# Side-chain changes in a nanobody designed against ribosomal protein uL24

The target was bacterial uL24, a protein of the large ribosomal subunit. The site comprised strands bearing hydrophobic and charged side chains, adjoining loops and the lysine-rich C-terminal tail.

Target sequence: MRIKKGDTVLVIAGKNKGTKGDVLVAFPKDGKVLVSGVNVVTKHVKKTAEAAGQKIQKELPIDVSNVMLLDGEGKVSRVKYSENEKGKKVRVFTTTQKEVVENFKKA

Starting nanobody (VHH) sequence: EVQLQASGGGFVQPGGSLRLSCAASGATSSLYAMGWFRQAPGKEREFVSAITAGSIEFHYYADSVKGRFTISRDNSKNTVYLQMNSLRAEDTATYYCAWGSYPYGRDDYEYWGQGTQVTVSS

Here is the predicted structure of the unmutated complex.
């Protein structure tokens, strides 16, 4: 699955069509993603010894086919694999030819 | 490691406002969510608000604070703010900022600040 946690996407189909968000979780086995602000529901979180029970807002998964990546200019893009200057395989936007920055992979 | 410093608490009358700040230092770019929790004496810690660190900001609020509190961030200062308006006595608590992987419950947050006291009383 080409879409990863931290990617910025546009919803292109379904009731959330036109909404932009960041991928919170990717489920490659199921072909699904959680996207911030997309398919938001209220869930009751159970009380624990360390935290109150309360209702919170949480995204439900959507089919990855319902989203496309946004490039750094805000345009819909596909990605291709290429090698960076250090020989590492990276995703590159086909629109800008720039590397996809992985927001959550820094140490 | 990540270190969080919360500030901005104080005493305020009902209907008043306070702005809390949470400054982060260390390796913060691997963590996606910044949040605020609060704990009143004798109660469990509860979620207040969270903001995401990605390109598309999304804001999360507990129902009890929607419309009164606003979360924001300044990435140049690595700082998250909680603007608290229309304060009520039930908002009295120690407010903790936290940084973690997801903008949901207590268990999604790995790093915690020391807390700042907010007291709302007439």
């Amino acid at each position: 699955m080409r879409i990863k946690k931290g990617d910025t996407v546009l919803v292109i189909a379904g009731k959330n069509k036109g909404t932009k968000g960041d991928v919170l979780v990717a489920f490659p086995k199921d072909g699904k993603v959680l996207v911030s602000g997309v398919n938001v529901v209220t869930k009751h979180v159970k009380k624990t010894a360390e935290a109150a029970g309360q209702k919170i807002q949480k995204e439900l998964p959507i089919d990855v086919s319902n989203v496309m990546l946004l490039d750094g200019e805000g345009k819909v893009s596909r990605v291709k694999y290429s090698e960076n200057e250090k020989g590492k395989k990276v995703r590159v936007f086909t629109t800008t030819q720039k590397e996809v920055v992985e927001n959550f992979k820094k140490a | 490691e990540v270190q969080l410093q919360a500030s901005g608490g104080g005493f305020v009358q009902p209907g008043g406002s306070l702005r809390l700040s949470c400054a982060a230092s260390g390796a913060t770019s691997s963590l996606y969510a910044m949040g605020w929790f609060r704990q009143a004496p004798g109660k469990e810690r509860e979620f207040v608000s969270a903001i995401t660190a990605g390109s598309i900001e999304f804001h999360y609020y507990a129902d009890s604070v929607k419309g009164r509190f606003t979360i924001s961030r300044d990435n140049s200062k690595n700082t998250v703010y909680l603007q608290m308006n229309s304060l009520r006595a039930e908002d009295t608590a120690t407010y903790y900022c936290a940084w973690g992987s997801y903008p949901y419950g207590r268990d999604d947050y790995e790093y915690w600040g020391q807390g700042t006291q907010v007291t709302v009383s007439s």

All structures and outcomes were computed rather than measured. Each variant was compared with the parent, meaning the best design at that point. Numbering is sequential along each chain and follows no antibody scheme.

## Phe58Thr

Phe58, in the binder's CDR2, lay against target Gly37. In this binder, Phe58Thr boosted predicted binding and was carried forward. The threonine contacted target Ser36 and hydrogen-bonded to it, suggesting that a small polar side chain suited this loop better than an aromatic ring.

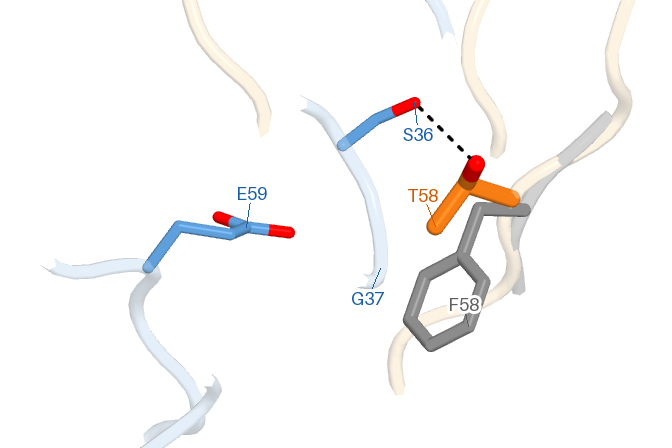
Phe58Thr near target Ser36, Gly37 and Glu59, with the old side chain gray, the new one orange and target residues blue. The close-ups each come from a single predicted structure, whose polar contacts are dashed; the discussion ignores those that don't recur across predictions.

## Leu31Ile, Ser55Gly and Thr58Arg

Leu31 in CDR1 grazed target Phe104 and Lys105. In CDR2, Ser55 touched target Thr8 and hydrogen-bonded to Asn103 and, through its backbone, Asp22, while Thr58 bonded to target Ser36. The triple variant was predicted to bind far less strongly. It could not be placed reliably on the target, so loss of the Ser55 and Thr58 side-chain bonds remained only a possible cause.

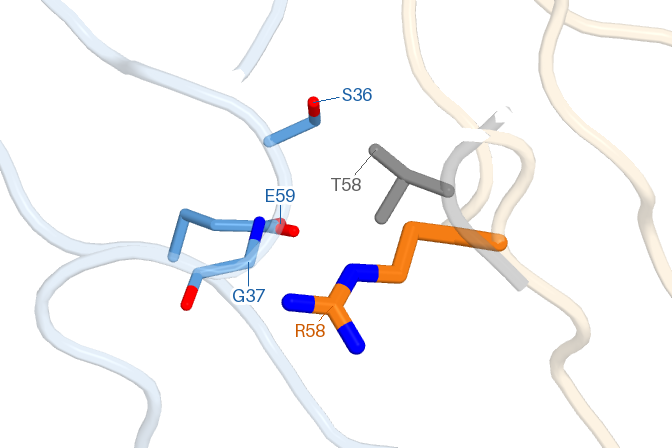
Thr58Arg near target Ser36, Gly37 and Glu59.

## Thr28Ile, Thr52Ile and Tyr104Phe

Neither threonine made a consistent contact, whereas Tyr104 in CDR3 rested against target Lys58 and hydrogen-bonded to Glu59. Placed together in the parent, these changes seemed highly unfavorable to modelled binding. No dependable pose emerged. Each change removed a hydroxyl, including the one able to bond to Glu59, but their effects could not be separated.

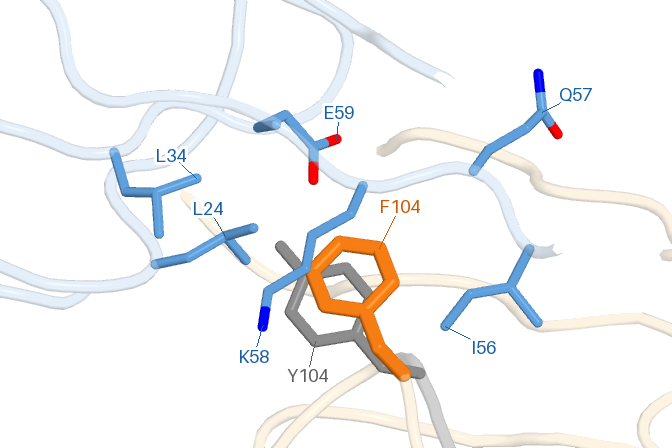
Tyr104Phe, laid onto the parent's pose, near target Leu24, Leu34, Lys58 and Glu59.

## Gly54Thr

Gly54 in CDR2 lightly touched target Asp22, Asn103 and Phe104. Gly54Thr sharply reduced predicted binding. The threonine bonded to Asp22 and lay against both it and Phe104, so the contacts did not explain the loss. The loop may have needed a backbone conformation that glycine adopts more easily.

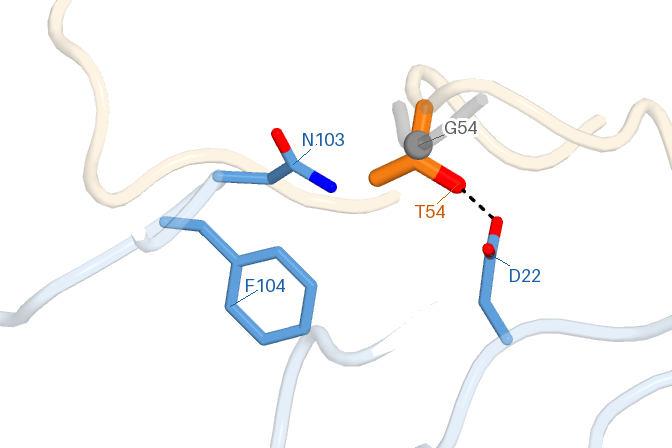
Gly54Thr near target Asp22, Asn103 and Phe104.

## Ala53Ser, Ser55Arg and Arg106Ile

Ala53 in CDR2 grazed target Phe104, Ser55 contacted target Thr8, Asp22 and Asn103, and Arg106 in CDR3 lay against target Ala51. This variant was predicted to bind more strongly and became the parent.

Arg55 kept the Thr8 contact and the backbone bond to Asp22, and also reached target Gly72 and bonded to the backbone of Asp71. Ile106 still met Ala51, Ser53 had no persistent partner, and framework Glu44 gained a contact with target Glu50. Arginine's reach plausibly helped, although no change was tested alone.

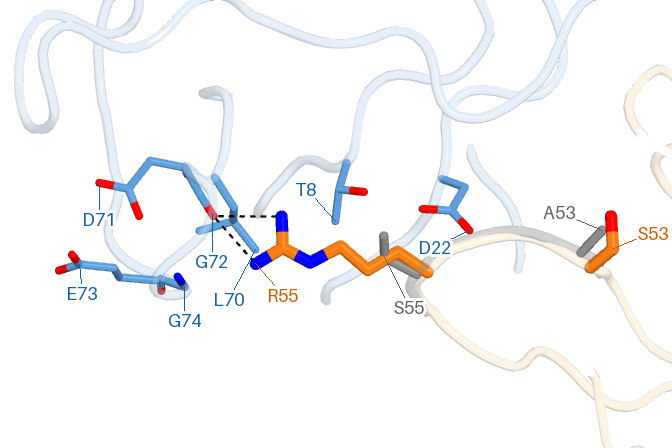
Ser55Arg and Ala53Ser with target Thr8, Asp22, Asp71 and Gly72.

## Ser29Asp

Ser29 in CDR1 skimmed target Phe104 and Lys105. Ser29Asp seemed inconsequential for predicted binding and was not kept. The aspartate only brushed Lys105, apparently too loosely to benefit from the opposite charge.

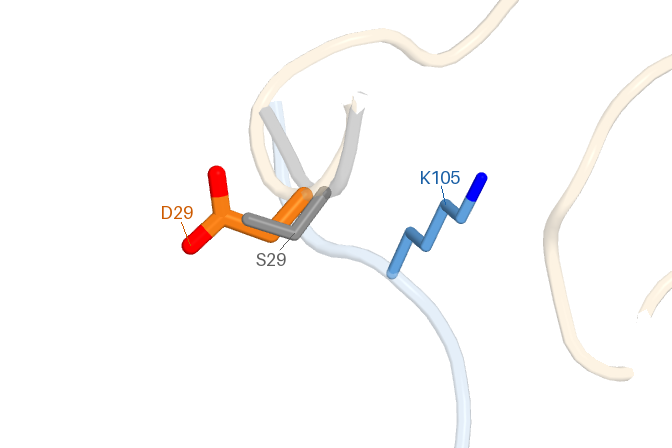
Ser29Asp near target Lys105.

## Tyr32Gly, Arg55Tyr and Ser101Trp

Tyr32 in CDR1 lay against target Lys5, Leu24 and Phe104, Arg55 reached target Asp71 and Gly72, and Ser101 in CDR3 had no regular contact. Together, the changes reduced predicted binding.

Gly32 lost the tyrosine's contacts, and Tyr55 retained only target Thr8 and Asp22. Trp101 grazed target Lys5, which binder Leu31 now also contacted, and binder Glu44 lost target Glu50. The losses at positions 32 and 55 could each have contributed.

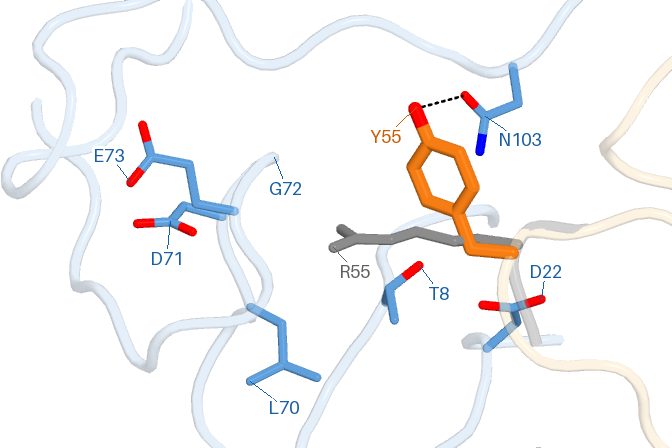
Arg55Tyr near target Thr8, Asp22, Asp71 and Gly72.

## Tyr104Leu

Binder Tyr104 lay along target Lys58 and hydrogen-bonded to Glu59. The Tyr104Leu variant was expected to bind far less strongly. Leucine kept the Lys58 contact, and binder Pro103 gained one with target Leu24, but the Glu59 bond and the contact between binder Glu44 and target Glu50 disappeared. Aliphatic packing apparently could not replace the ring and its hydroxyl.

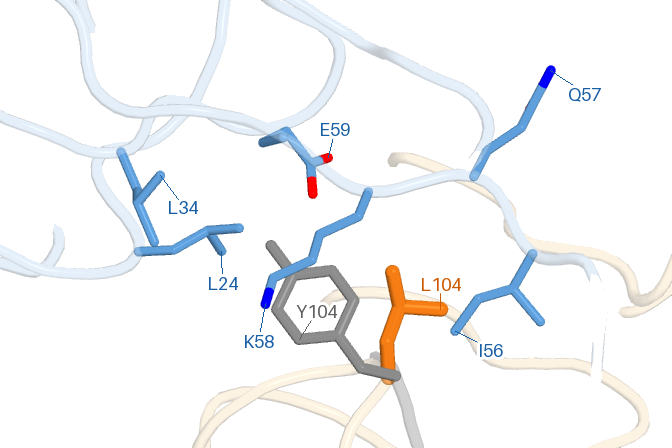
Tyr104Leu near target Leu24, Lys58 and Glu59.

## Tyr104Arg

The same tyrosine, with its contacts to target Lys58 and Glu59, was next replaced by arginine. This change appeared strongly unfavorable to computed binding. Arg104 brought a positive charge close to Lys58 and made no bond to Glu59, while binder Arg55 lost target Gly72. These costs probably outweighed new contacts from binder Tyr32, Phe47 and Tyr102 to target Asp22, Ile56 and Lys5, respectively.

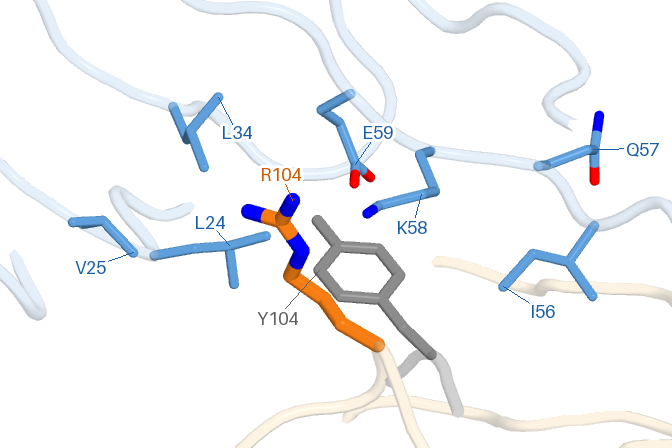
Tyr104Arg near target Ile56, Lys58 and Glu59.

## Tyr104Phe

Made alone, Tyr104Phe removed just the hydroxyl from the residue that contacted target Lys58 and Glu59. It reduced predicted binding, though less severely than leucine or arginine had. The ring lay against target Leu24, Leu34 and Lys58 without bonding to Glu59. The series suggested that both aromatic packing and the hydrogen bond mattered, and Tyr104 stayed.

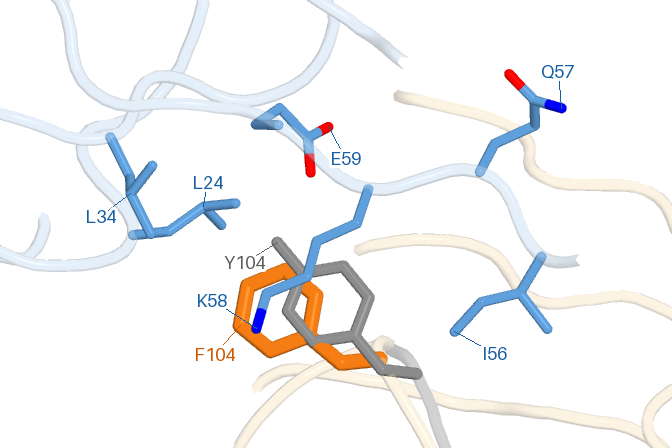
Tyr104Phe near target Leu24, Leu34, Lys58 and Glu59.

## Ser30Val

Ser30 in CDR1 made glancing contact with target Lys105, Lys106 and Ala107. The Ser30Val variant was predicted to bind about as strongly and was not retained. Valine settled against target Phe104, a hydrophobic contact that seemed to add little.

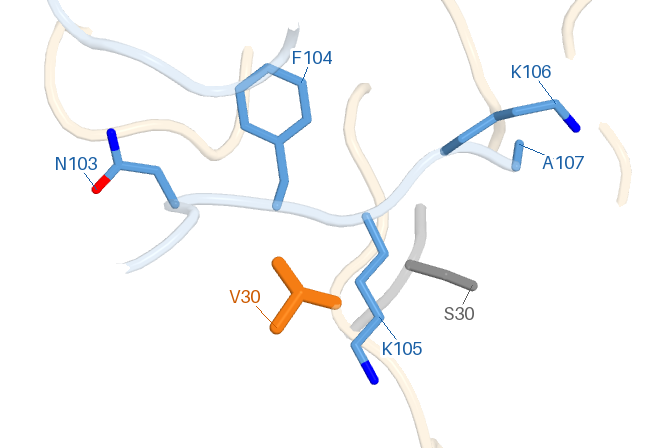
Ser30Val beside the target tail from Asn103 to Ala107.

## Tyr102Leu

Tyr102 in CDR3 rested on target Val25. Placed in the parent, Tyr102Leu seemed favorable to predicted binding, and it was carried forward.

Leucine contacted both target Leu24 and Val25. Elsewhere, binder Leu31 gained contacts with target Lys5 and Gly6, Tyr104 added a bond to the target Glu59 backbone, and Tyr32 lost target Phe104. A smaller aliphatic residue may have fitted this hydrophobic patch better and let neighboring residues settle.

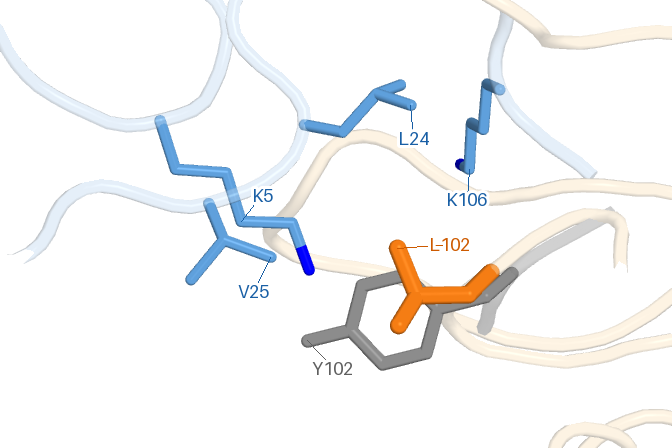
Tyr102Leu near target Lys5, Leu24 and Val25.

## Leu102Val

The new parent's Leu102 covered target Leu24 and Val25. Leu102Val did not appreciably alter predicted binding, and leucine was kept. Valine touched both residues only lightly, so the earlier gain may have owed more to removing the bulky tyrosine than to leucine's extra packing.

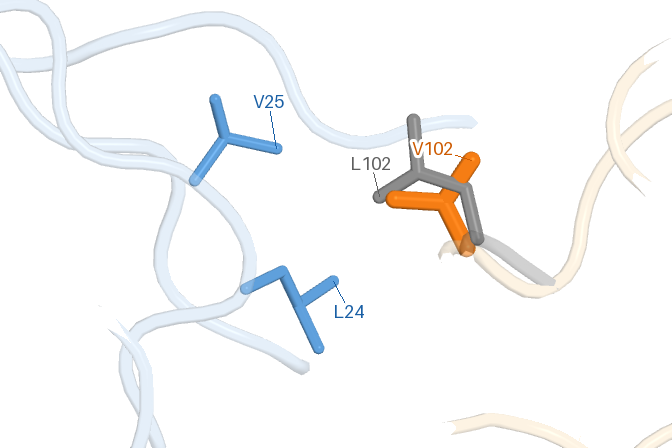
Leu102Val near target Leu24 and Val25.

## Thr52Lys

Thr52 in CDR2 just reached target Leu24. The Thr52Lys variant was predicted to bind less strongly. Lysine pressed against Leu24 and binder Leu31 gained target Phe104, but binder Leu31, Arg55 and Thr58 lost packing with target Gly6, Gly72 and Ser36, respectively. The long side chain may have displaced the surrounding interface.

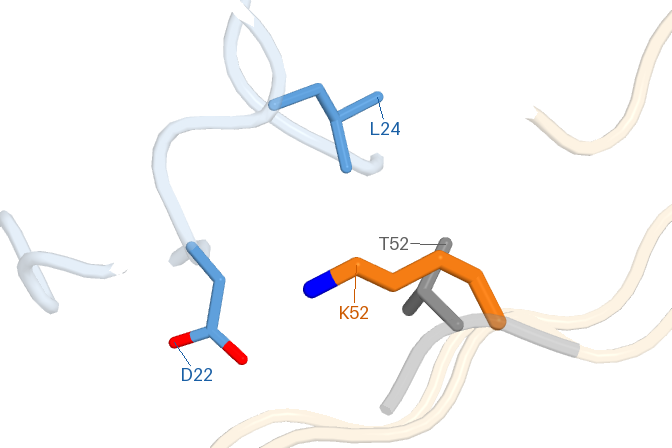
Thr52Lys near target Asp22 and Leu24.

## Ser30Gly

In this parent, Ser30 brushed target Glu102 and Phe104. Ser30Gly appeared inconsequential for modelled binding and was not adopted. Glycine kept a faint contact with Phe104, suggesting that the serine side chain contributed little.

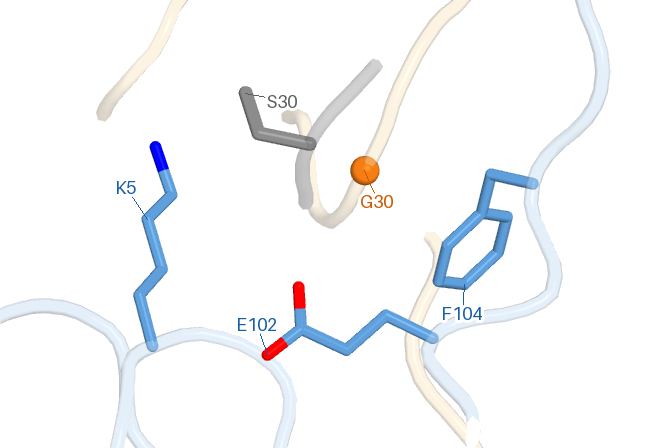
Ser30Gly near target Lys5, Glu102 and Phe104.

## Ser30Thr

Ser30Thr added a methyl group to the same serine beside target Glu102 and Phe104. Predicted binding was essentially unchanged, and the parent stood. Threonine contacted target Asn103, and framework Asp63 formed a salt bridge with target Lys55, without evident net benefit.

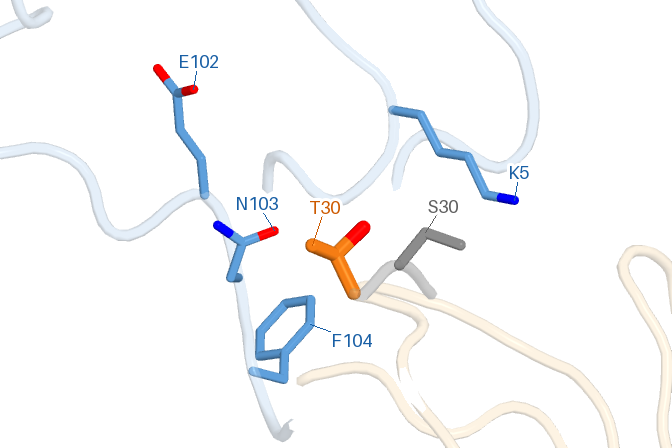
Ser30Thr near target Glu102, Asn103 and Phe104.

## Ser29Arg

Ser29 also lay at the fringe of target Glu102 and Phe104. The Ser29Arg variant was expected to bind about as strongly and was not kept. Arginine approached the like-charged target Lys5 with no apparent penalty. Tolerance of either charge suggested a peripheral, solvent-exposed position.

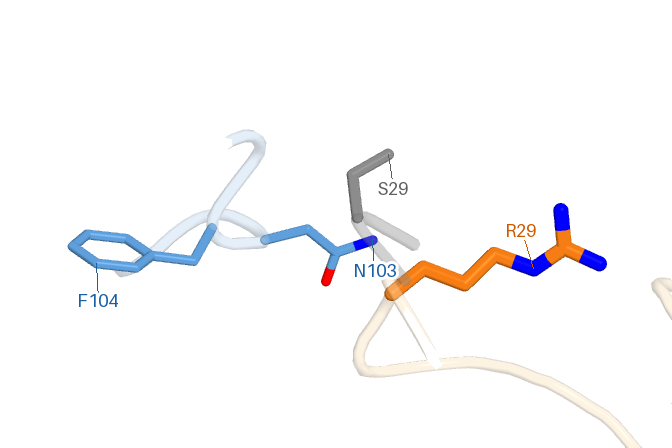
Ser29Arg near target Asn103 and Phe104.

## Gly26Glu, Ser53Glu and Tyr104Lys

Gly26 in CDR1 had no stable contact, and Ser53 now shared a backbone hydrogen bond with target Lys105. Tyr104 lay along target Lys58 and bonded to both the side chain and backbone of Glu59. The combination seemed highly unfavorable to predicted binding and yielded no reliable pose. Losing the tyrosine and placing a positive charge beside Lys58 would fit the earlier results, but the glutamates could also have contributed.

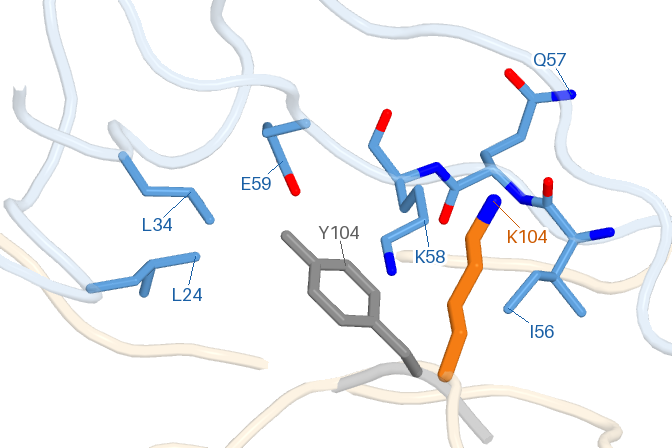
Tyr104Lys, laid onto the parent's pose, near target Leu24, Leu34, Lys58 and Glu59.

## The resulting design and the target's preferences

The best design carried Ala53Ser, Ser55Arg, Phe58Thr, Tyr102Leu and Arg106Ile. It was predicted to bind far more strongly than the starting nanobody, with a confidently modelled interface.

Final sequence: EVQLQASGGGFVQPGGSLRLSCAASGATSSLYAMGWFRQAPGKEREFVSAITSGRIETHYYADSVKGRFTISRDNSKNTVYLQMNSLRAEDTATYYCAWGSLPYGIDDYEYWGQGTQVTVSS

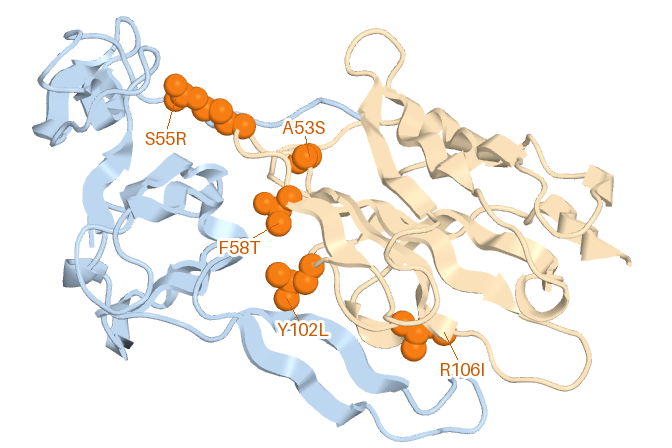
The final complex, with the target pale blue, the binder pale orange and side chains that differ from the start as orange spheres.

In CDR3, the predictions favored tyrosine at 104, with its ring along target Lys58 and its hydroxyl at Glu59, and a modest aliphatic residue at 102 over target Leu24 and Val25. In CDR2, they favored threonine at 58 for bonding to target Ser36, and glycine at 54. Arg55, which reached the backbone of target Asp71 and Gly72, was favored as part of a group with Ser53 and Ile106.

Other modelled contacts were never tested by substitution. Binder Ile56 lay across target Thr8 and Lys20 to Asp22, and Glu57 formed a salt bridge with target Lys105. In the framework, Glu44 paired with target Lys47, Tyr60 bonded to target Glu59, and the backbones of Arg45 and Phe47 bonded to the target segment from Glu50 to Gln54.

The predictions disfavored every tested replacement of Tyr104, especially those without a ring, along with threonine at 54 and lysine at 52. Positions 29 and 30 tolerated varied side chains without gain. Overall, the predictions favored preserving the fit of CDR2 and CDR3 over adding contacts at the edge of the site.